# Designing a nanobody against translation initiation factor IF-1

The target is translation initiation factor IF-1: MAKKDGAIEVEGRVVEPLPNAMFRIELENGHKVLAHISGKMRQHYIRILPEDRVVVELSPYDLSRGRIVYRYK

The starting nanobody, numbered sequentially rather than by an antibody scheme: QVQLQESGGGLVQAGGSLRLSCAASGSSGILLAMDWDRQAPGKQRELVATISPLGRTKYADSVKGRFTISRDNAKNTVYLQMNSLKPEDTAVYYCNALDLAPDRPARRYWGQGTQVTVSS

Predicted starting complex, target first:
């Protein structure tokens, strides 16, 4: 098992949509993340709106970037 | 600065159990991954277990089924329950955590380590 190559899941709040299916996400401590939605969510046309609560997989190599993998109802 | 303090190490007979604790202090942000690593004499340090803020875990193959990592986010504390201990588990165990602060780059902090010795 390769250490630290796994994604780190955290909760965040959607601040705004950005071009190319990206979104600005804010974590509870104010850290900002630029994230794409997951391919599965995109294929199902899941809409992501400002103030939605989401789970983001942070990249262990660049914690300013991530992938949205879940949207809370 | 984040400071990590391990406790719970010691001498135990094979087949026994120990519970390690690691309390983090000084974080002004979010502690992301919290890990236990170990290093035996003459060997490279290896990851034992990791736990994410939302509780997802991963384990080294050599400890699966015997060790359980857990965390208490309110206390910024990570635990390692070690059961069915073997002499091969003898090592210095290091707690480490990735701290994500809002106004500075993320940084990984390490504890000083706690010795676990398993006698046959």
């Amino acid at each position: 098992m390769a250490k630290k190559d796994g994604a780190i899941e955290v909760e965040g709040r959607v601040v705004e949509p950005l071009p190319n299916a990206m979104f600005r996400i804010e974590l509870e401590n104010g850290h900002k993340v630029l994230a794409h939605i997951s391919g599965k969510m995109r294929q199902h046309y899941i809409r992501i709106l400002p103030e939605d609560r989401v789970v983001v997989e942070l990249s262990p190599y660049d914690l300013s970037r991530g992938r949205i993998v879940y949207r809370y109802k | 600065q984040v400071q990590l303090q391990e406790s719970g190490g010691g001498l135990v007979q094979a087949g026994g159990s120990l519970r390690l604790s690691c309390a983090a202090s000084g974080s002004s942000g979010i502690l992301l991954a919290m890990d236990w690593d170990r290093q035996a004499p003459g060997k490279q340090r290896e990851l034992v277990a990791t736990i994410s803020p939302l509780g997802r875990t991963k384990y080294a193959d050599s400890v699966k089924g015997r060790f359980t990592i857990s965390r208490d986010n309110a206390k910024n504390t990570v635990y390692l329950q070690m059961n069915s201990l073997k002499p091969e588990d003898t090592a210095v165990y290091y707690c480490n955590a990735l701290d994500l602060a809002p106004d500075r780059p993320a940084r990984r902090y390490w504890g000083q380590g706690t010795q676990v010795t398993v006698s046959s």

All structures and binding outcomes here are computational estimates, and none has been measured.

## CDR1 and CDR3 near the target's Asn29

The first design carries G29P in CDR1. In simulations of the complex, it is predicted to bind less favorably than the starting nanobody, our initial working design. The binder's Gly29 only grazes the target's Asn29, and with proline the complex has no reliable predicted arrangement. Proline restricts the backbone, so it may exclude a loop shape that glycine allows.

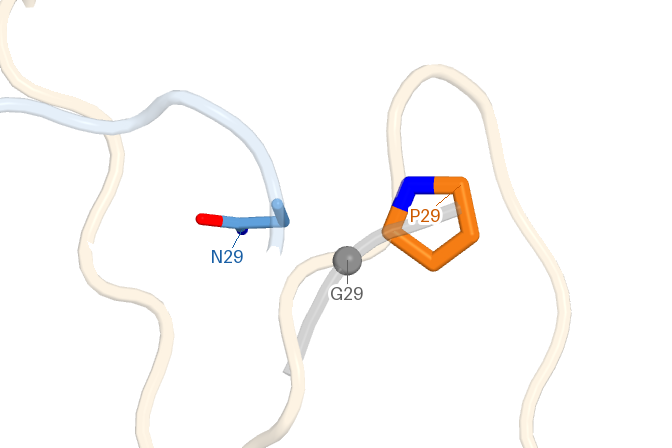
G29P beside target Asn29, with the old side chain in gray, the new one in orange and target residues in blue. Here and below, any dashes link polar atoms that lie close in one sampled model; the discussion ignores those that don't recur across predictions.

G29E yields a binder predicted to grip the target less firmly than the working design. Again the light touch on target Asn29 gives way to an uncertain placement. Since two very different replacements both do worse, glycine's small size or backbone freedom may be what matters. Gly29 stays.

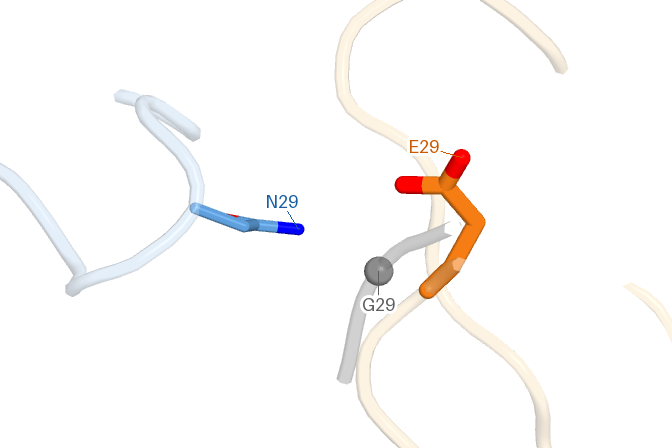
G29E shown with the target's Asn29.

With L32Y and L100Y together, predicted binding worsens. In the working design, Leu32 of CDR1 rests against the target's hydrophobic Ile8, Leu58 and Leu63. Leu100 of CDR3 lies against target His31 and Leu63 and makes a backbone hydrogen bond with target Asn29. The variant cannot be positioned with confidence. Tyrosine may be too bulky for these sites, though we cannot tell which substitution is responsible.

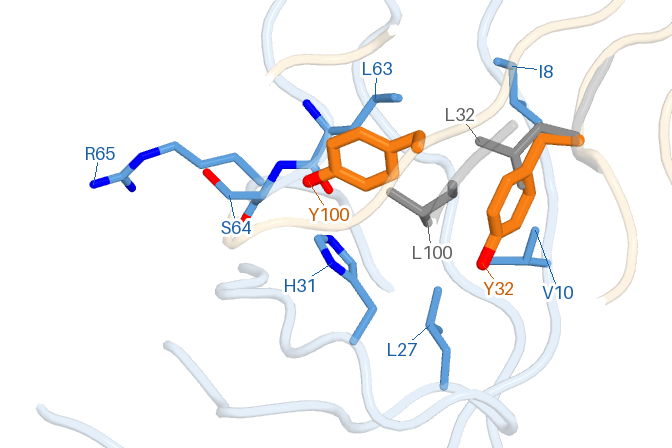
L32Y and L100Y laid onto the earlier design's pose, with target Ile8, Val10, Leu27, His31, Leu63, Ser64 and Arg65.

The next design combines N96Y and L100Y, and it is predicted to bind far less favorably than the working design. The binder's Asn96 only brushes target Lys3, while Leu100 is well engaged. No dependable binding geometry emerges for the variant. Tyr100 is common to this design and the previous one, which makes it a suspect, but it is not tested alone. The starting sequence remains the working design.

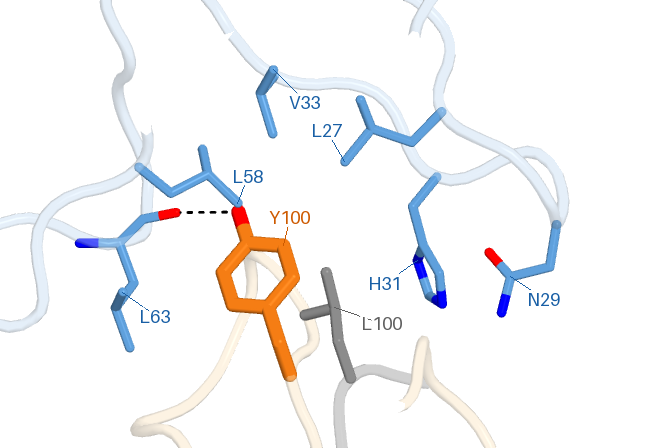
L100Y among target Leu27, Asn29, His31, Val33, Leu58 and Leu63.

## CDR2 along the target's first strand, and the CDR3 tip

S52Q with Y59M yields a binder predicted to grip the target far more firmly. Neither Ser52 nor Tyr59 of CDR2 has a lasting contact with the target. The longer Gln52 reaches target Ile8 and hydrogen-bonds to the backbone of target Ala7, while Met59 remains unengaged. Elsewhere, the binder's Pro102 gains contact with target Gly30. The reach of glutamine is the likeliest explanation, although an indirect effect of Met59 cannot be excluded. Both substitutions enter the working design.

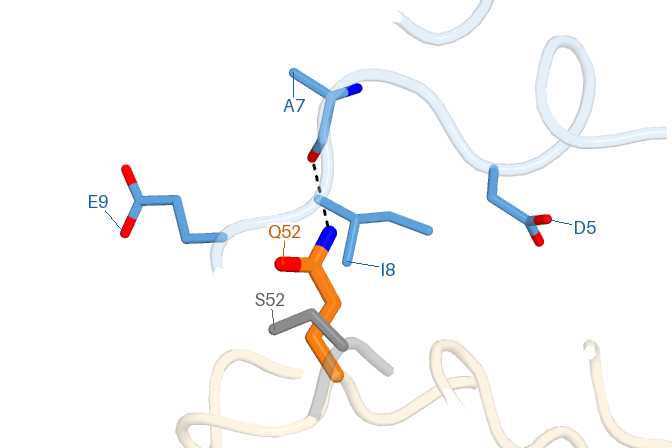
S52Q beside target Asp5, Ala7, Ile8 and Glu9.

Computed binding improves with P53I. The binder's Pro53 sits against target Ile8 and Val10, whereas Ile53 keeps only Val10. At the same time, the binder's Leu32 extends its contacts to Val10. Removing the proline ring may let the loops settle more closely onto this hydrophobic surface, so the benefit could lie away from the substituted residue. Ile53 is carried forward.

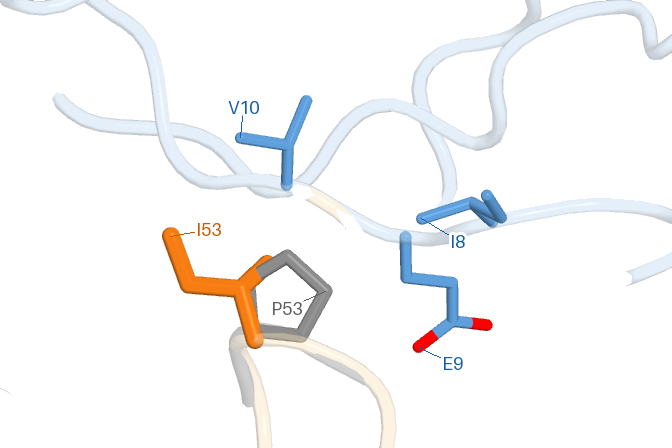
P53I next to target Ile8, Glu9 and Val10.

The variant with A101P and P102R in CDR3 is predicted to bind more favorably than the working design. Pro101, like the alanine before it, only skims target Asn29 and His31. Arg102 retains the old proline's contacts with target Asn29 and Gly30 and adds a backbone hydrogen bond with His31, while the binder's Ile53 loosens from target Val10.

Moving the proline may reshape the loop to allow that bond: arginine has a backbone NH to donate, and proline has none. The two effects cannot be separated, and both substitutions join the working design.

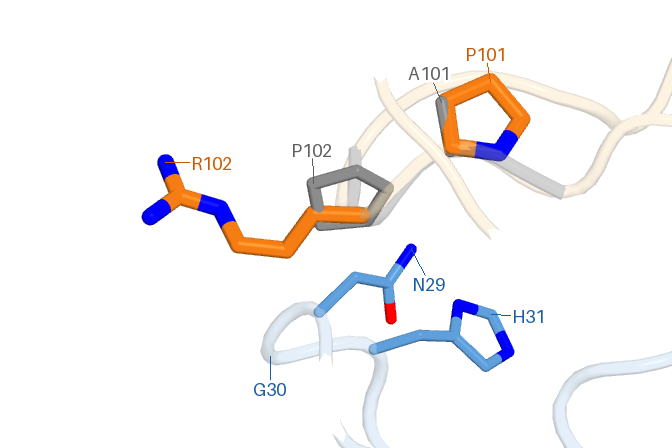
A101P and P102R alongside target Asn29, Gly30 and His31.

Q52Y yields a binder expected to grip the target about as firmly as the working design. By now the binder's Gln52 hydrogen-bonds to the backbones of target Ala7 and Glu9. Tyr52 gives up those bonds, keeps the contact with target Ile8, and both touches and hydrogen-bonds to target Asp5. The binder also loses the Leu32 contact with target Val10 and the Asp37 and Arg108 contacts with target Lys4. Gains and losses appear to balance, and Gln52 stays.

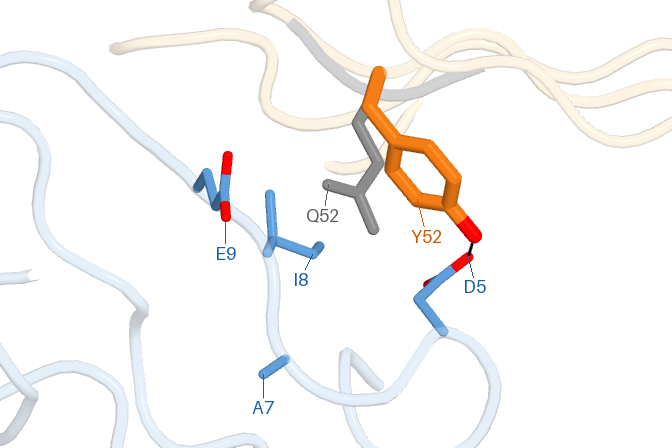
Q52Y with target Asp5, Ala7, Ile8 and Glu9.

## The hydrophobic patch and its polar borders

Predicted binding worsens sharply with L32F and R56D. In the working design, Leu32 nestles among target Ile8, Val10, Leu58 and Leu63, and Arg56 forms a salt bridge with target Glu9. The variant's placement is too uncertain to read contacts from. Phenylalanine may crowd the patch, and aspartate would put a negative charge near Glu9. Either could be costly, and neither is kept.

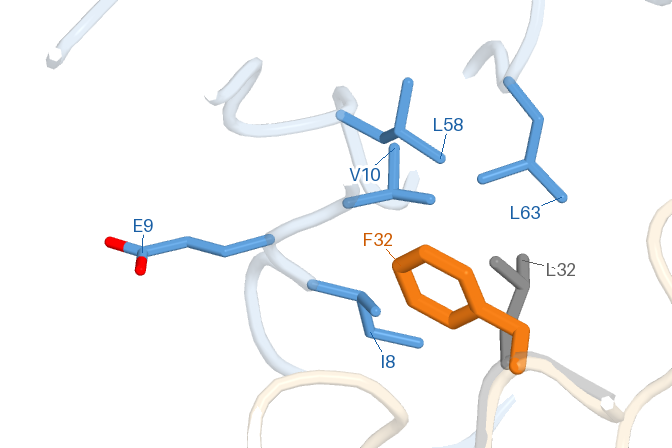
L32F laid onto the earlier design's pose, with target Ile8, Glu9, Val10, Leu58 and Leu63.

From simulations, the L32S variant is expected to bind far less favorably than the working design. Where leucine meets target Ile8, Val10, Leu58 and Leu63, the small, polar serine makes only glancing contact with the first two. The binder's Leu54 also loses target Glu11, and a new backbone hydrogen bond between its Pro101 and target His31 does not compensate. This single substitution is good evidence that the patch needs a hydrophobic side chain large enough to cover it.

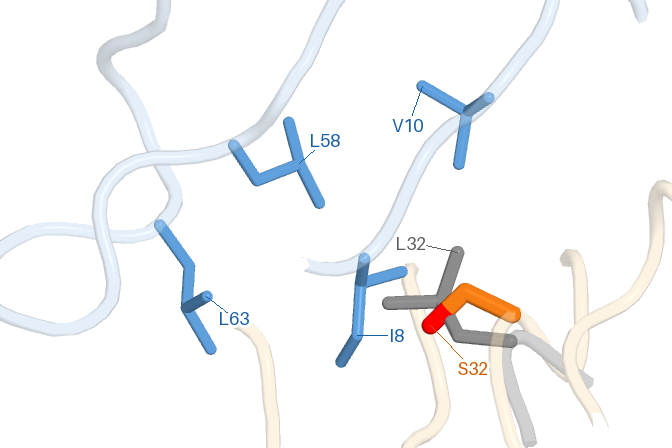
L32S facing target Ile8, Val10, Leu58 and Leu63.

N96H with R102D yields a binder with a weaker predicted grip. In the working design, Asn96 hydrogen-bonds to target Lys4, which His96 hardly reaches. Asp102 lies against target Asn29, Gly30 and His31 but lacks the backbone hydrogen bond that Arg102 makes with His31. The binder's Asp35 and Arg108 also lose their contacts with Lys4, although Gln52 gains a bond to the backbone of target Asp5. The loosened hold on Lys4 and the lost His31 bond could both contribute, and the working design is unchanged.

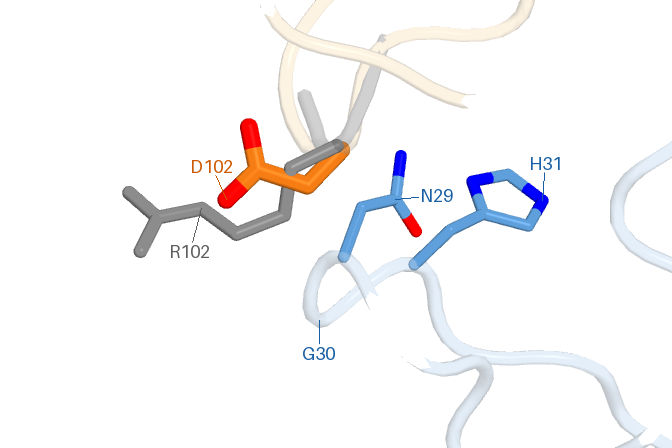
R102D beside target Asn29, Gly30 and His31.

With L100N and R108D, computed binding becomes much worse. The binder's Arg108 lies against target Lys4 despite their like charges, so aspartate might look like a natural replacement. Yet the simulated complex has no trustworthy arrangement. Asn100 removes the nonpolar side chain that meets target Leu63, and Asp108 may be too short to replace arginine's contact. The pair is set aside without showing whether charge reversal alone would help.

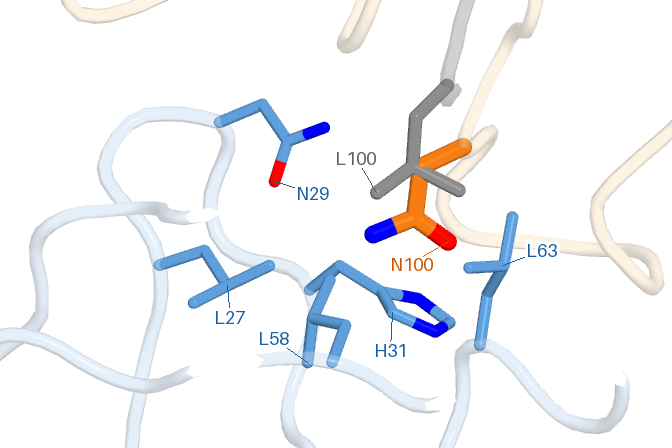
L100N among target Leu27, Asn29, His31, Leu58 and Leu63.

The variant carrying L54R and R108N is predicted to bind less favorably than the working design. The binder's Leu54 lies across target Glu9, Val10, Glu11 and Val55. Arg54 keeps most of this contact and adds salt bridges to both glutamates and a hydrogen bond to target Tyr72. Meanwhile, Asn108 makes no persistent contact, and the binder's Asp37 loses its salt bridge with target Lys4.

Exposed salt bridges often gain little because the charges must give up water, so the losses around Lys4 may outweigh them. Leu54 and Arg108 remain.

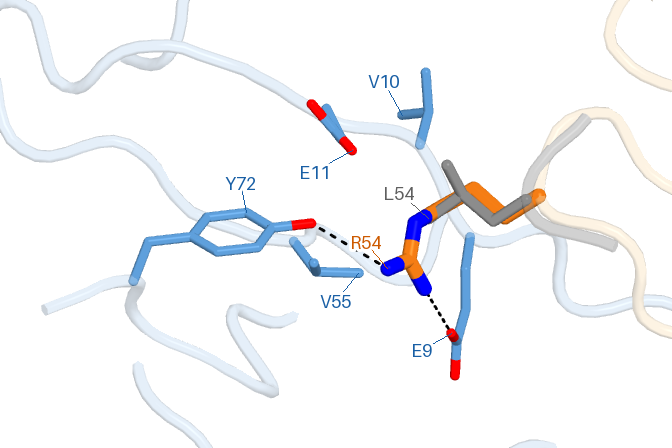
L54R with target Glu9, Val10, Glu11, Val55 and Tyr72.

## Contacts around the target's Ile8 and His31

Q52M yields a binder whose predicted grip is about as firm as that of the working design. Met52 cannot make glutamine's hydrogen bonds to the target backbone, but it leans on target Asp5 and Ile8, and the binder's Ile53 regains target Val10. Glutamine, tyrosine and methionine all reach Ile8 and fare similarly, which suggests that reach matters more here than any particular hydrogen bond. Gln52 is retained.

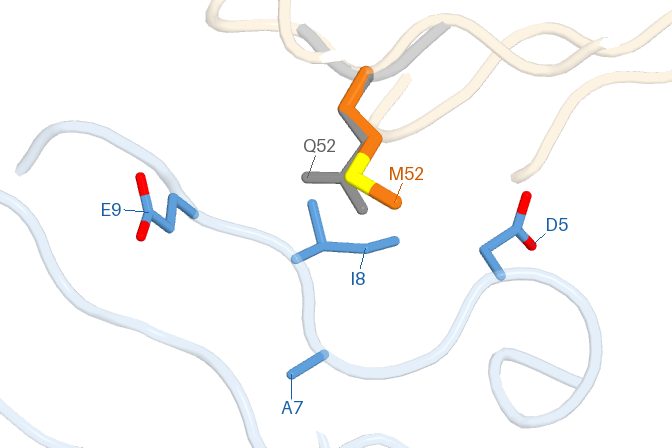
Q52M next to target Asp5, Ala7, Ile8 and Glu9.

Modelled binding worsens with L100N and R102L. Asn100 keeps the backbone bond with target Asn29 and adds hydrogen bonds with target His31, but no longer touches target Leu63. Leu102 lies along target Asn29, Gly30 and His31 without the backbone bond of Arg102, although Pro101 now makes one with His31. The binder's Ile30 loses target Glu28, and its Leu32 loses target Val10. The extra polar contacts apparently do not repay the lost packing, and neither substitution is kept.

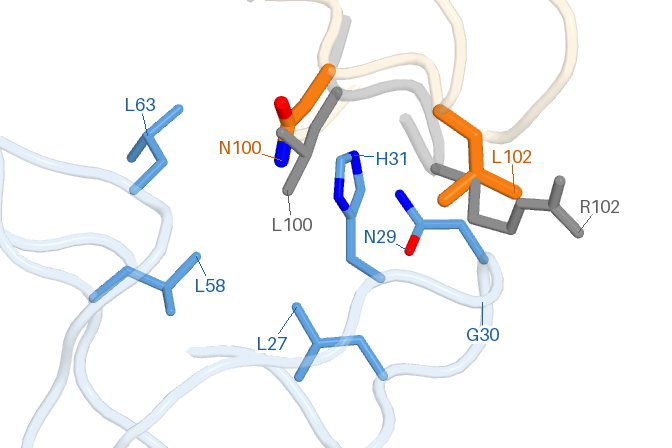
L100N and R102L with target Leu27, Asn29, Gly30, His31, Leu58 and Leu63.

In simulations, the variant with L32S and R107E is predicted to bind less favorably than the working design. Ser32 again only grazes target Ile8 and Val10, and Glu107 loses arginine's faint contact with target Met1. The binder's Lys58 gains a salt bridge with target Asp5, and its Leu98 reaches target Leu63. However, its Leu54 loses target Glu11, and its Leu100 and Arg102 lose contacts with target His31. The new contacts may explain why the drop is smaller than with L32S alone, but the working design stands.

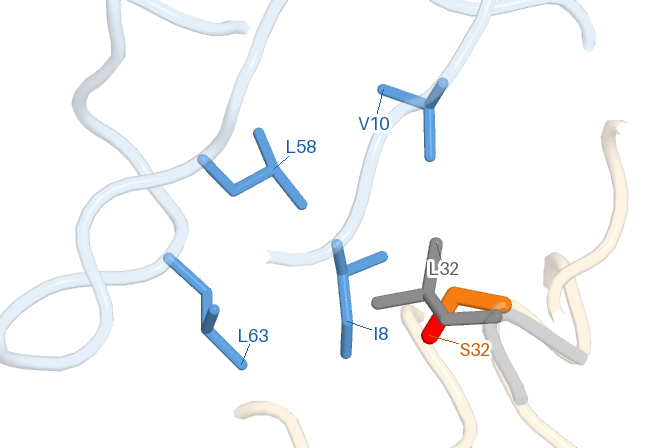
L32S near target Ile8, Val10, Leu58 and Leu63.

L32A with P101V yields a binder predicted to grip the target far less firmly. Ala32, like serine, scarcely reaches target Ile8 and Val10. Val101 gains a backbone hydrogen bond with target His31, and the binder's Lys58 and Leu98 again engage target Asp5 and Leu63. But its Asp35 and Asp37 lose their salt bridges with target Lys4, and its Leu54 loses target Glu11. Although alanine is not tested alone, the result suggests that a nonpolar residue at position 32 also needs sufficient size. Both substitutions are dropped.

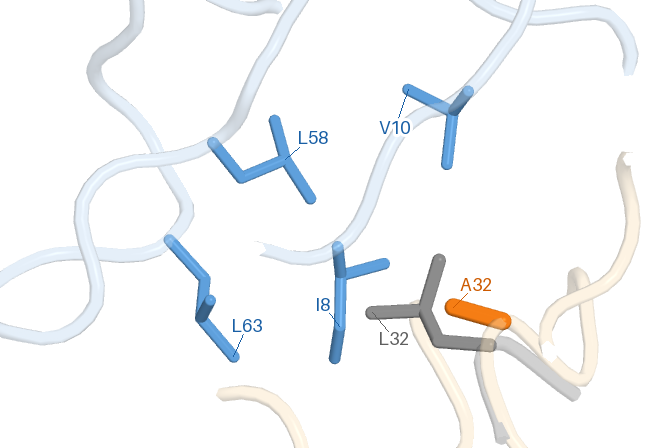
L32A facing target Ile8, Val10, Leu58 and Leu63.

With I53R and L100M, predicted binding worsens. The binder's Ile53 is only lightly in touch with target Glu9 and Val10, while Arg53 forms a salt bridge with target Glu28. Met100 preserves leucine's contacts with target Asn29, His31 and Leu63, and Pro101 gains a backbone bond with His31. The binder's Leu32, however, loses target Val10. That loss may matter, but Q52Y tolerates it, so the contacts do not fully explain this outcome. The working design is unchanged.

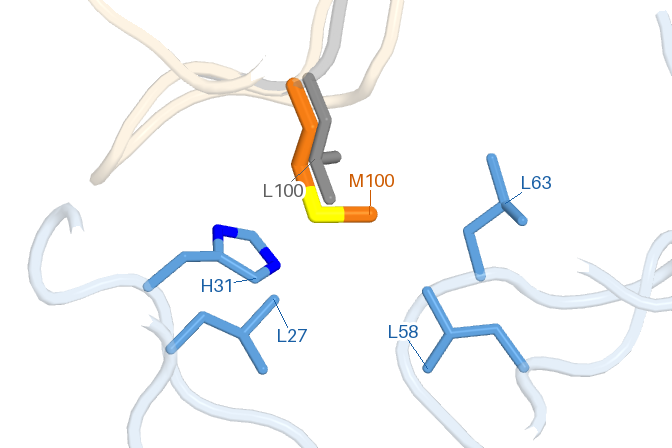
L100M among target Leu27, His31, Leu58 and Leu63.

## What IF-1 wants from a binder

The best design carries S52Q, P53I, Y59M, A101P and P102R. It is predicted to bind far better than the starting nanobody, with a confidently modelled interface.

Its sequence is: QVQLQESGGGLVQAGGSLRLSCAASGSSGILLAMDWDRQAPGKQRELVATIQILGRTKMADSVKGRFTISRDNAKNTVYLQMNSLKPEDTAVYYCNALDLPRDRPARRYWGQGTQVTVSS

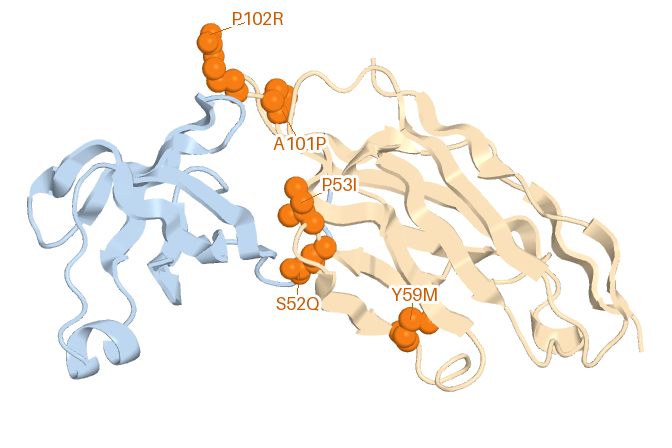
The whole final complex, with the target in pale blue, the binder in pale orange and side chains that differ from the start as orange spheres.

The predictions favor a hydrophobic center, with the binder's Leu32 covering target Ile8, Val10, Leu58 and Leu63, and its Leu100 meeting target His31 and Leu63. Beside them, the binder's Ile30 rests on target Leu27, Glu28 and Asn29, and its Leu54 on the target's first strand. Position 52 appears to need enough length to reach target Ile8, with glutamine, tyrosine and methionine all serving. Isoleucine is favored over proline at 53.

Around this center, the predictions favor Pro101 with Arg102, which gives a backbone hydrogen bond with target His31. The best design also keeps Arg56 paired with target Glu9, and Asp35, Asp37, Asn96 and Arg108 gathered around target Lys4, though none of these is tested individually.

The predictions argue against shrinking Leu32 or replacing Gly29 with proline or glutamate. Evidence from paired substitutions also cautions against aromatic residues at 32, and tyrosine or asparagine at 100. Added salt bridges and hydrogen bonds are no guarantee of better predicted binding when existing contacts are lost along the way.